# Minibinder design against an ArsR/SmtB transcription factor

The target is a bacterial metalloregulator, a transcription factor of the ArsR/SmtB family.

Target sequence: MIDQELLQQTVRCLKALSHPTRLGILCLLRDGEKTVCELQERLGCTQSNISQHLSIMRDRNVLTTRKESNQVFYDVKNPELFRVLDVIREVYCDFQAA

Starting binder sequence: DPVREFIDNMEALKKDPERLLRYLADMSQANAGERPLLSKLYALMHQLVSVAYKLRTGEISPAEAERGYLDFQATADKLDAEVEADRKANQ

In silico complex, binder last:
């Protein structure tokens, strides 16, 4: 039988990967959770723009949050889906580095 | 699990996009009868990889890639809804 939750999480992960800002967010989260400010600084986009993308990704269960000391940290909800991210990075990003 | 196999095979083929695309198309076709949602997952991944690879190689422009990503998003939204409906029908 097919794992229906993993199927849905995988589809939603693919949806996130199709937007450059959301792809950038996932790439940055690979080495650990980050705050909105850290993601904004690294991506060079407006706070409004990144907050909108983070909200979309959290609502779709791609990202999870944790609160500490008046800060909200974002992380990938299912780390196994980084394997899907790595496939897209290999196809999409590695030529740009060359 | 068939979805885990999907992820495993993507990882194994990630360095050879042309072979990956052929594999995704073949698996979509092979699953179309018995496992239509899995077939659509393979097709959806094929669609995303195709746009990304064609943009990288210069076969399509950034504007053409943007249209391709919008088409992908529409297909992905439809599949997400189909999977959700199937989950509820199997409760």

All structures and outcomes here are computed predictions, not measurements, and real binding may differ.

## The surface around target L14

Problem 1. Binder F72, on helix 4, lies against target L14 and S18. With the starting design as the reference, what does F72V do?

Solution. The mutation is predicted to strengthen binding, and this design becomes the reference. V72 keeps only the target S18 contact, while binder L48 reaches target L14 and binder Q73 and D77 settle against target K15. The smaller side chain may let its neighbors fit better, despite some lost polar contacts.

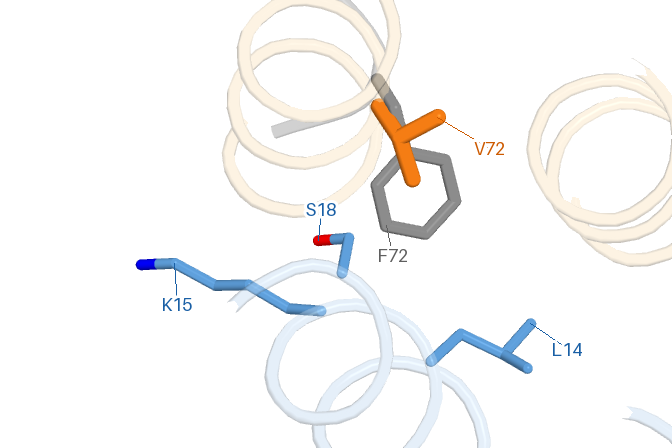
F72V near target L14, K15 and S18, with the old side chain gray, the new one orange and target residues blue. Dashes in these pictures mark polar contacts in a single prediction; the discussion ignores those that don't recur across predictions.

Problem 2. Binder D8, on helix 1, forms a salt bridge with target R83, and binder L44, on helix 3, touches target V11 and L14. How do D8S and L44S fare together?

Solution. The pair ranks better and joins F72V in the reference. S8 hydrogen-bonds to target R83, and S44 still touches target L14 but not V11. Serine apparently suffices at both sites, though this step cannot tell which mutation helps.

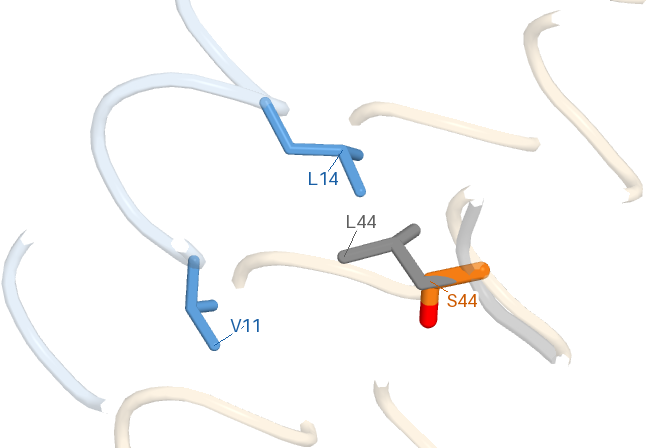
L44S beside target V11 and L14.

## Polar contacts on helices 1 and 4

Problem 3. On helix 4, binder E84 hydrogen-bonds to target Q8. What follows from E84F?

Solution. Predicted binding is greatly reduced, so the reference stands. F84 only grazes target Q8, and binder D80 loses its salt bridge with target R60. A nonpolar ring cannot replace the hydrogen bond, which probably contributes to the drop.

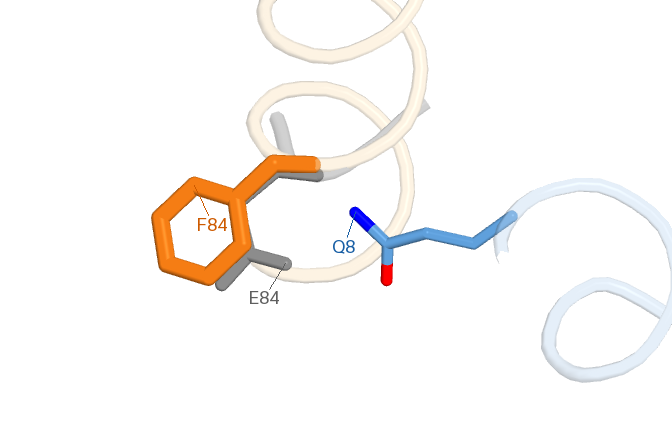
E84F beside target Q8.

Problem 4. Binder S8 hydrogen-bonds to target R83. Binder R87, on helix 4, rests against target Q4 and E5 and hydrogen-bonds to target Q8. What is the effect of S8E with R87Q?

Solution. This step ranks far worse and is dropped. E8 makes little contact with target R83, while Q87 keeps a bond to target Q8 but leaves target Q4 and E5. Either change could be responsible.

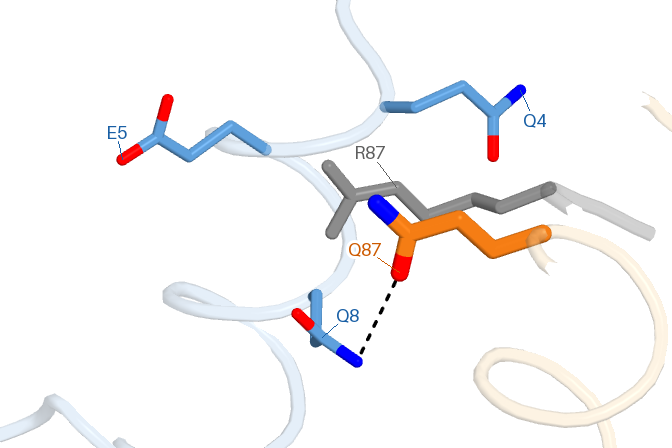
R87Q with target Q4, E5 and Q8.

Problem 5. Binder R4, on helix 1, forms salt bridges with target D3 and E80 and touches target L6. How does R4S compare?

Solution. By the model, the variant is much less likely to bind, so R4 stays. Serine makes neither salt bridge and scarcely reaches target L6. The site appears to need a long, positive side chain to span the acidic residues.

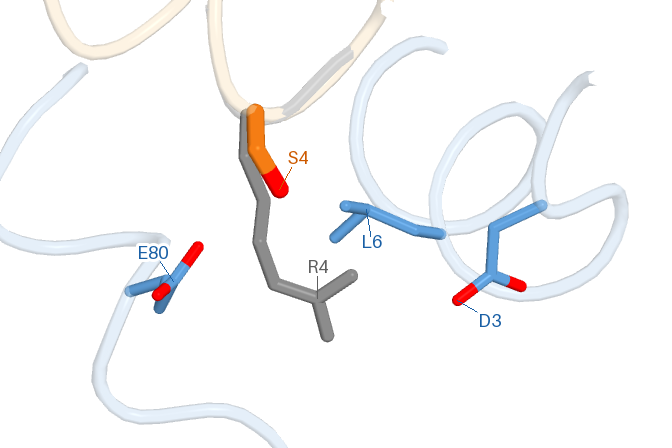
R4S with target D3, L6 and E80.

Problem 6. Binder D77, on helix 4, lies against target K15 and pairs with its charge. What happens with D77G?

Solution. The calculation strongly disfavors it, and D77 is retained. Glycine has almost no contact with target K15, and binder L48 and Q73 lose packing against target S18. The missing salt bridge is a likely cause, and glycine's flexibility may also loosen the helix.

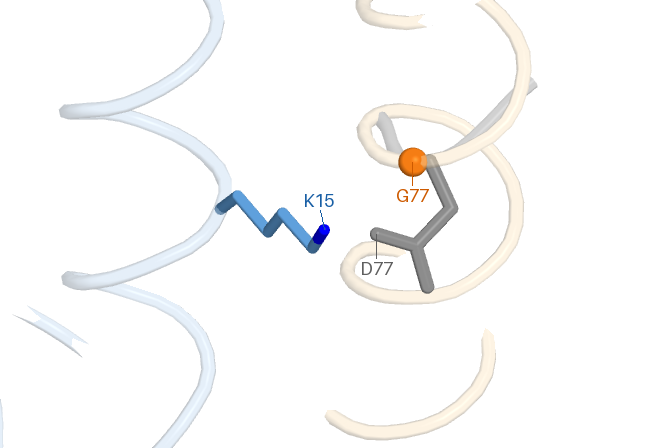
D77G beside target K15.

## Binder helix 1 and the target's C-terminal end

Problem 7. Binder P17, on helix 2, touches target V91. How does P17Y rank?

Solution. It ranks far worse and is set aside. Y17 still touches target V91, but binder M10 loses target V84 and binder K15 loses target E90. Exchanging a compact, rigid proline for a bulky ring may displace the neighboring binder segment.

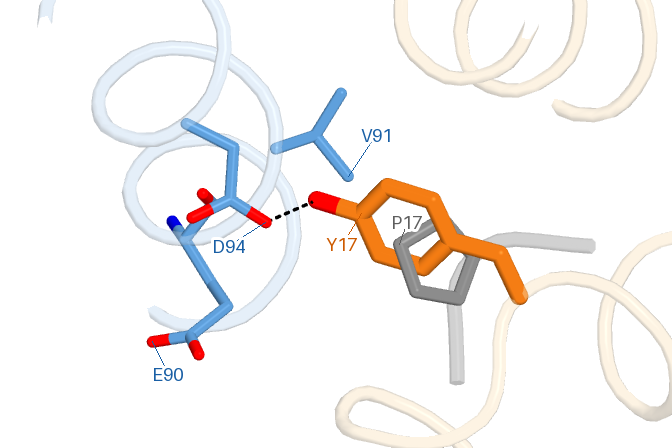
P17Y near target E90, V91 and D94.

Problem 8. On helix 1, binder F6 leans on target T10. What does F6S change?

Solution. It is predicted to weaken binding, so F6 remains. S6 has no lasting contact with the target, and binder M10 parts from target V84. Serine is probably too small to fill the space the ring occupies.

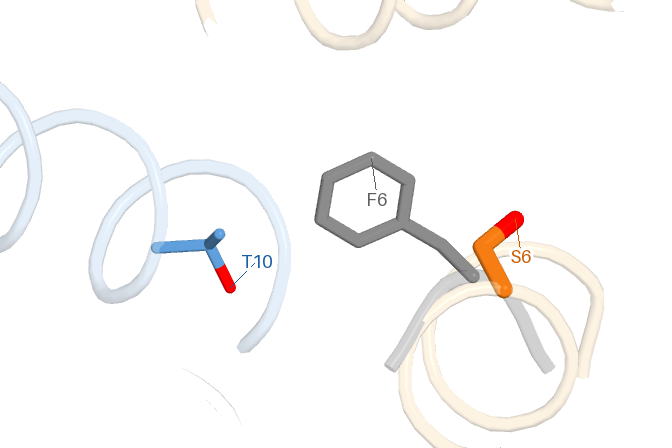
F6S beside target T10.

Problem 9. Binder K14, on helix 1, touches target V87 and E90. Binder R56, on helix 3, hydrogen-bonds to the backbone of target E90 and V91 and touches target F95. What do K14H and R56D do together?

Solution. Predicted binding falls sharply, and neither is kept. H14 retains both neighbors, whereas D56 keeps only target F95. Aspartate cannot donate hydrogen bonds to backbone carbonyls as arginine can, a plausible cause, although the histidine may also contribute.

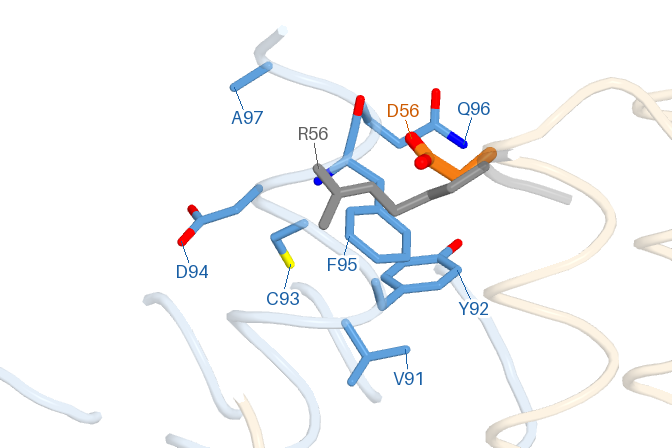
R56D with the target stretch from V91 to A97.

Problem 10. Binder R56 bonds to the target backbone, while its helix 3 neighbor T57 has no persistent target contact. How does R56E with T57W fare?

Solution. The pair is strongly disfavored by the calculation, leaving the reference as it is. E56 loses the backbone bonds and merely brushes target F95, and W57 finds no stable partner. An acid again seems ill suited to position 56, though its effect is not isolated.

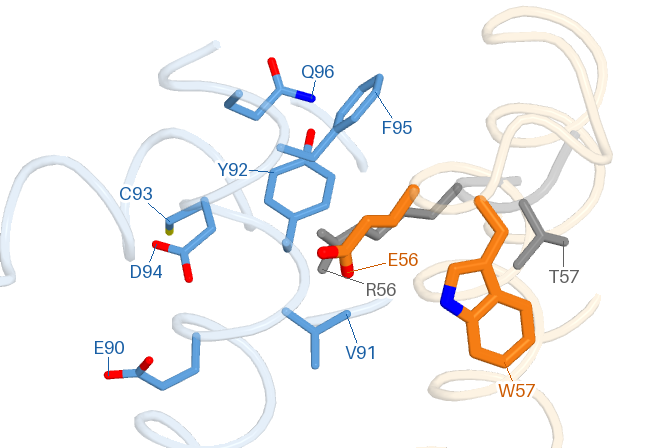
R56E and T57W with the target stretch from E90 to Q96.

Problem 11. Binder F6 contacts target T10, and binder K14 contacts target V87 and E90. What comes of F6Y with K14R on helix 1?

Solution. The design ranks far worse and is not carried forward. Both new side chains keep the old partners, so the local contacts do not explain the result. Farther away, binder D80 loses its salt bridge with target R60, and binder D86 its hydrogen bond to target Q4.

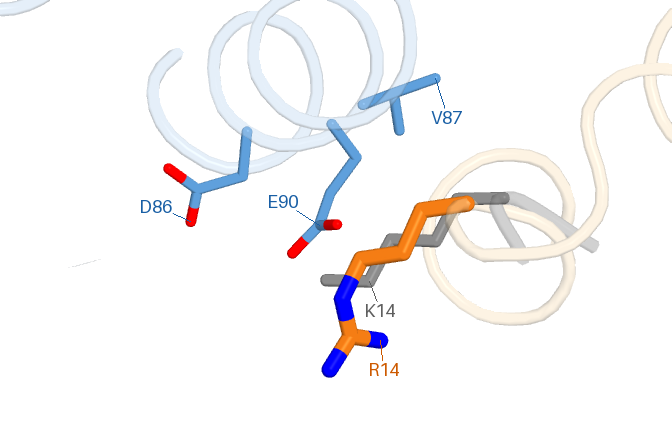
K14R with target D86, V87 and E90.

Problem 12. Binder M10, on helix 1, sits against target V84 and V87. What is the effect of M10F?

Solution. The mutation is predicted to weaken binding greatly, so methionine stays. F10 keeps both valines and adds target I88, while binder D77 loses packing against target K15. Touching more residues need not mean a better fit: a rigid ring may suit this hydrophobic patch less than a flexible chain.

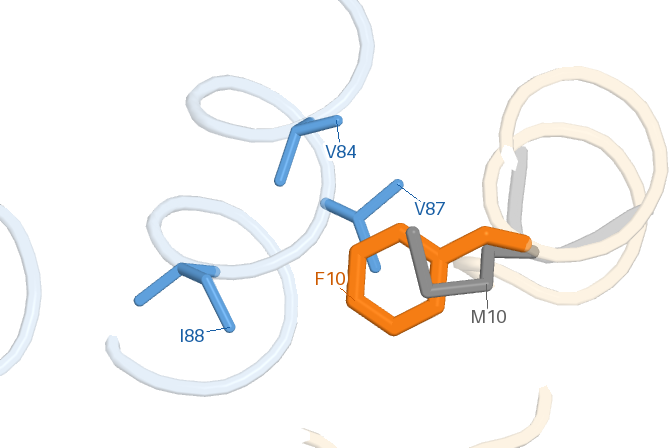
M10F with target V84, V87 and I88.

Problem 13. Binder R56 reaches target F95 and the backbone of target E90 and V91. How does R56K compare?

Solution. Predicted binding is reduced, and arginine is kept. K56 bonds to the backbone of target V91 and touches target Y92, but loses target E90 and F95. Positive charge alone seems insufficient, perhaps because arginine's branched tip can engage more of the backbone.

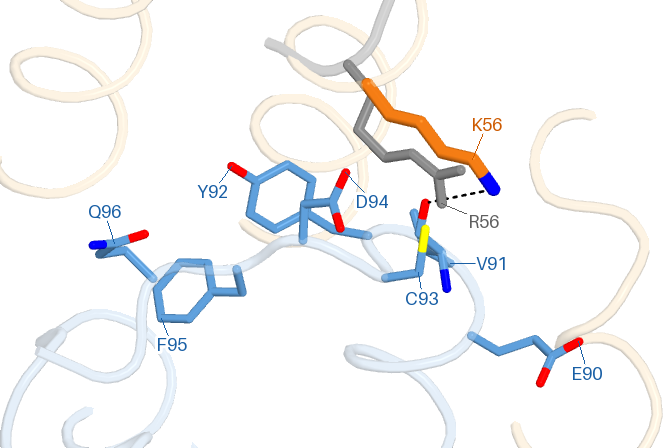
R56K with the target stretch from E90 to Q96.

## Charged side chains along the target's helices

Problem 14. Binder D80, on helix 4, hydrogen-bonds to target Q8 and forms salt bridges with target R12 and R60. What does D80S do?

Solution. It makes the design much less likely to bind, by the model, and is discarded. S80 touches target K15 but loses all the former partners. A neutral hydroxyl probably cannot stand in for a carboxylate beside these arginines.

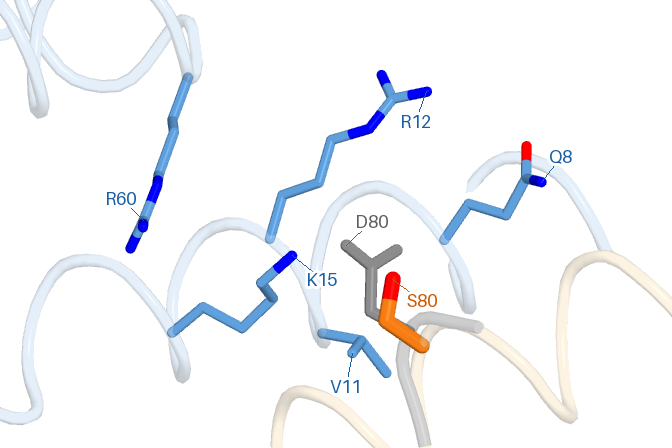
D80S with target Q8, V11, R12, K15 and R60.

Problem 15. Binder E11, on helix 1, forms a salt bridge with target R83. Binder K15, in the following loop, touches target E90. How do E11K and K15E fare?

Solution. Together they rank far worse, and the reference holds. K11 hardly reaches target V87, E15 has no settled contact, and binder S8 loses its bond to target R83. Each reversal gives the residue the same charge as its former partner, so repulsion at either site is plausible.

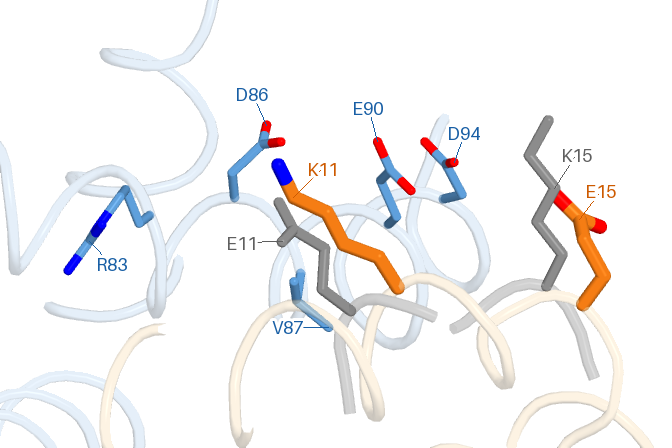
E11K and K15E with target R83, D86, V87, E90 and D94.

Problem 16. Binder R87, on helix 4, contacts target Q4 and E5 and hydrogen-bonds to target Q8. What happens with R87Y?

Solution. The calculation strongly disfavors this step, so R87 remains. Y87 touches only target Q4, and binder D80 also loses its bond to target Q8. Like glutamine earlier, tyrosine fails to contact target E5, suggesting that arginine's reach and charge suit this site.

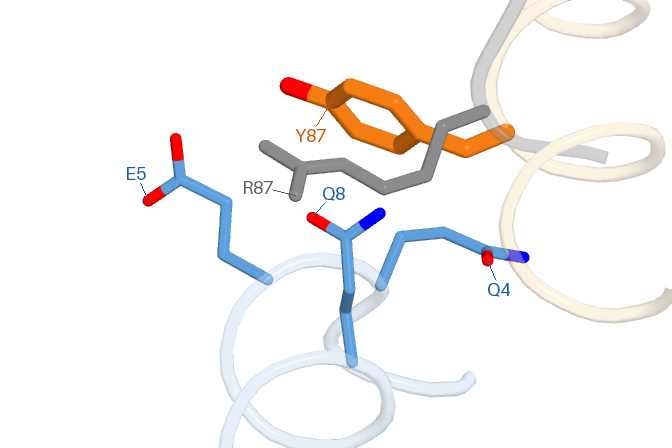
R87Y with target Q4, E5 and Q8.

## The surface around target S18

Problem 17. Binder L48, on helix 3, touches target S18 and I88, and binder Y69, on helix 4, also meets target S18. What follows from L48H with Y69T?

Solution. The pair ranks worse and is not adopted. Both positions keep their partners, and H48 adds target L17. Placing a polar histidine among hydrophobic residues may be costly, but its effect cannot be separated from the threonine's.

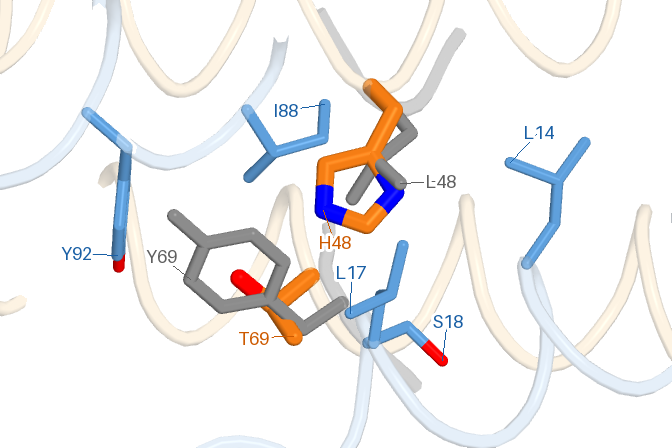
L48H and Y69T with target L14, L17, S18, I88 and Y92.

Problem 18. Binder Q73, on helix 4, touches target K15, S18 and H19 and hydrogen-bonds to the backbone of target S18. How does Q73E compare?

Solution. Predicted binding is essentially unchanged, and the reference keeps Q73. E73 contacts only target K15. Either the lost contacts matter little, or a negative charge near that lysine may offset them.

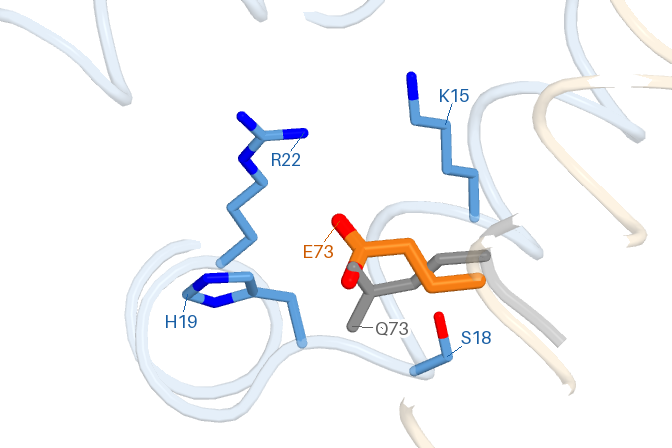
Q73E with target K15, S18, H19 and R22.

Problem 19. Binder Y69, on helix 4, rests against target S18. What does Y69N do?

Solution. Predicted binding is improved, and the mutation enters the reference. N69 still meets target S18. Binder M45 gains target V84 and V87, and binder A52 gains target V91, while binder Q73 loses packing against target S18 and H19. Removing the ring may let helix 3 sit more snugly, a benefit that L48H could have masked when paired with Y69T.

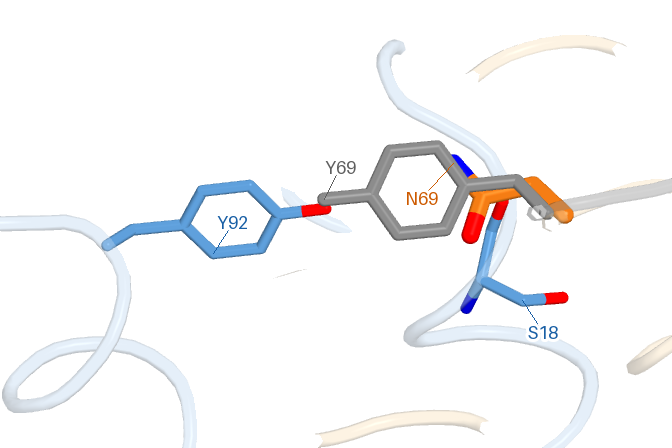
Y69N with target S18 and Y92.

## The whole interface

The best design of the series carries D8S, L44S, Y69N and F72V. It ranks far better than the start, and its interface is predicted with confidence.

Final binder sequence: DPVREFISNMEALKKDPERLLRYLADMSQANAGERPLLSKLYASMHQLVSVAYKLRTGEISPAEAERGNLDVQATADKLDAEVEADRKANQ

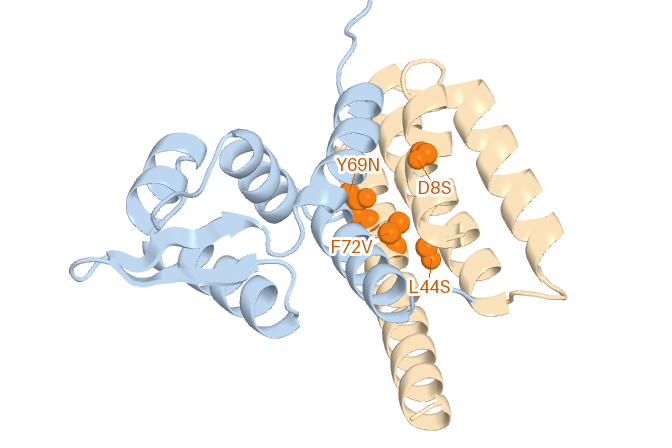
The final complex, with the target pale blue, the binder pale orange and side chains that differ from the start as orange spheres.

The predictions favor a hydrophobic center in which binder M10, M45 and L48 together cover target L14, V84, V87 and I88, with binder F6 against target T10. Near target S18, they prefer the smaller N69 and V72 to aromatic rings. Serines at binder positions 8 and 44 are favored as a pair, and position 73 accepts glutamine or glutamate.

Around this center, the model favors matched polar partners: binder R4 with target D3 and E80, binder E11 with target R83, binder D77 with target K15, binder D80 with target R12 and R60, and binder E84 and R87 with target Q8. Arginine is also preferred at binder position 56, although in the final model it touches target C93 without the earlier backbone bonds.

By these predictions, the changes to avoid are removing or reversing those charges, shrinking binder F6 to serine, and placing aromatic rings at binder positions 10, 17, 84 or 87.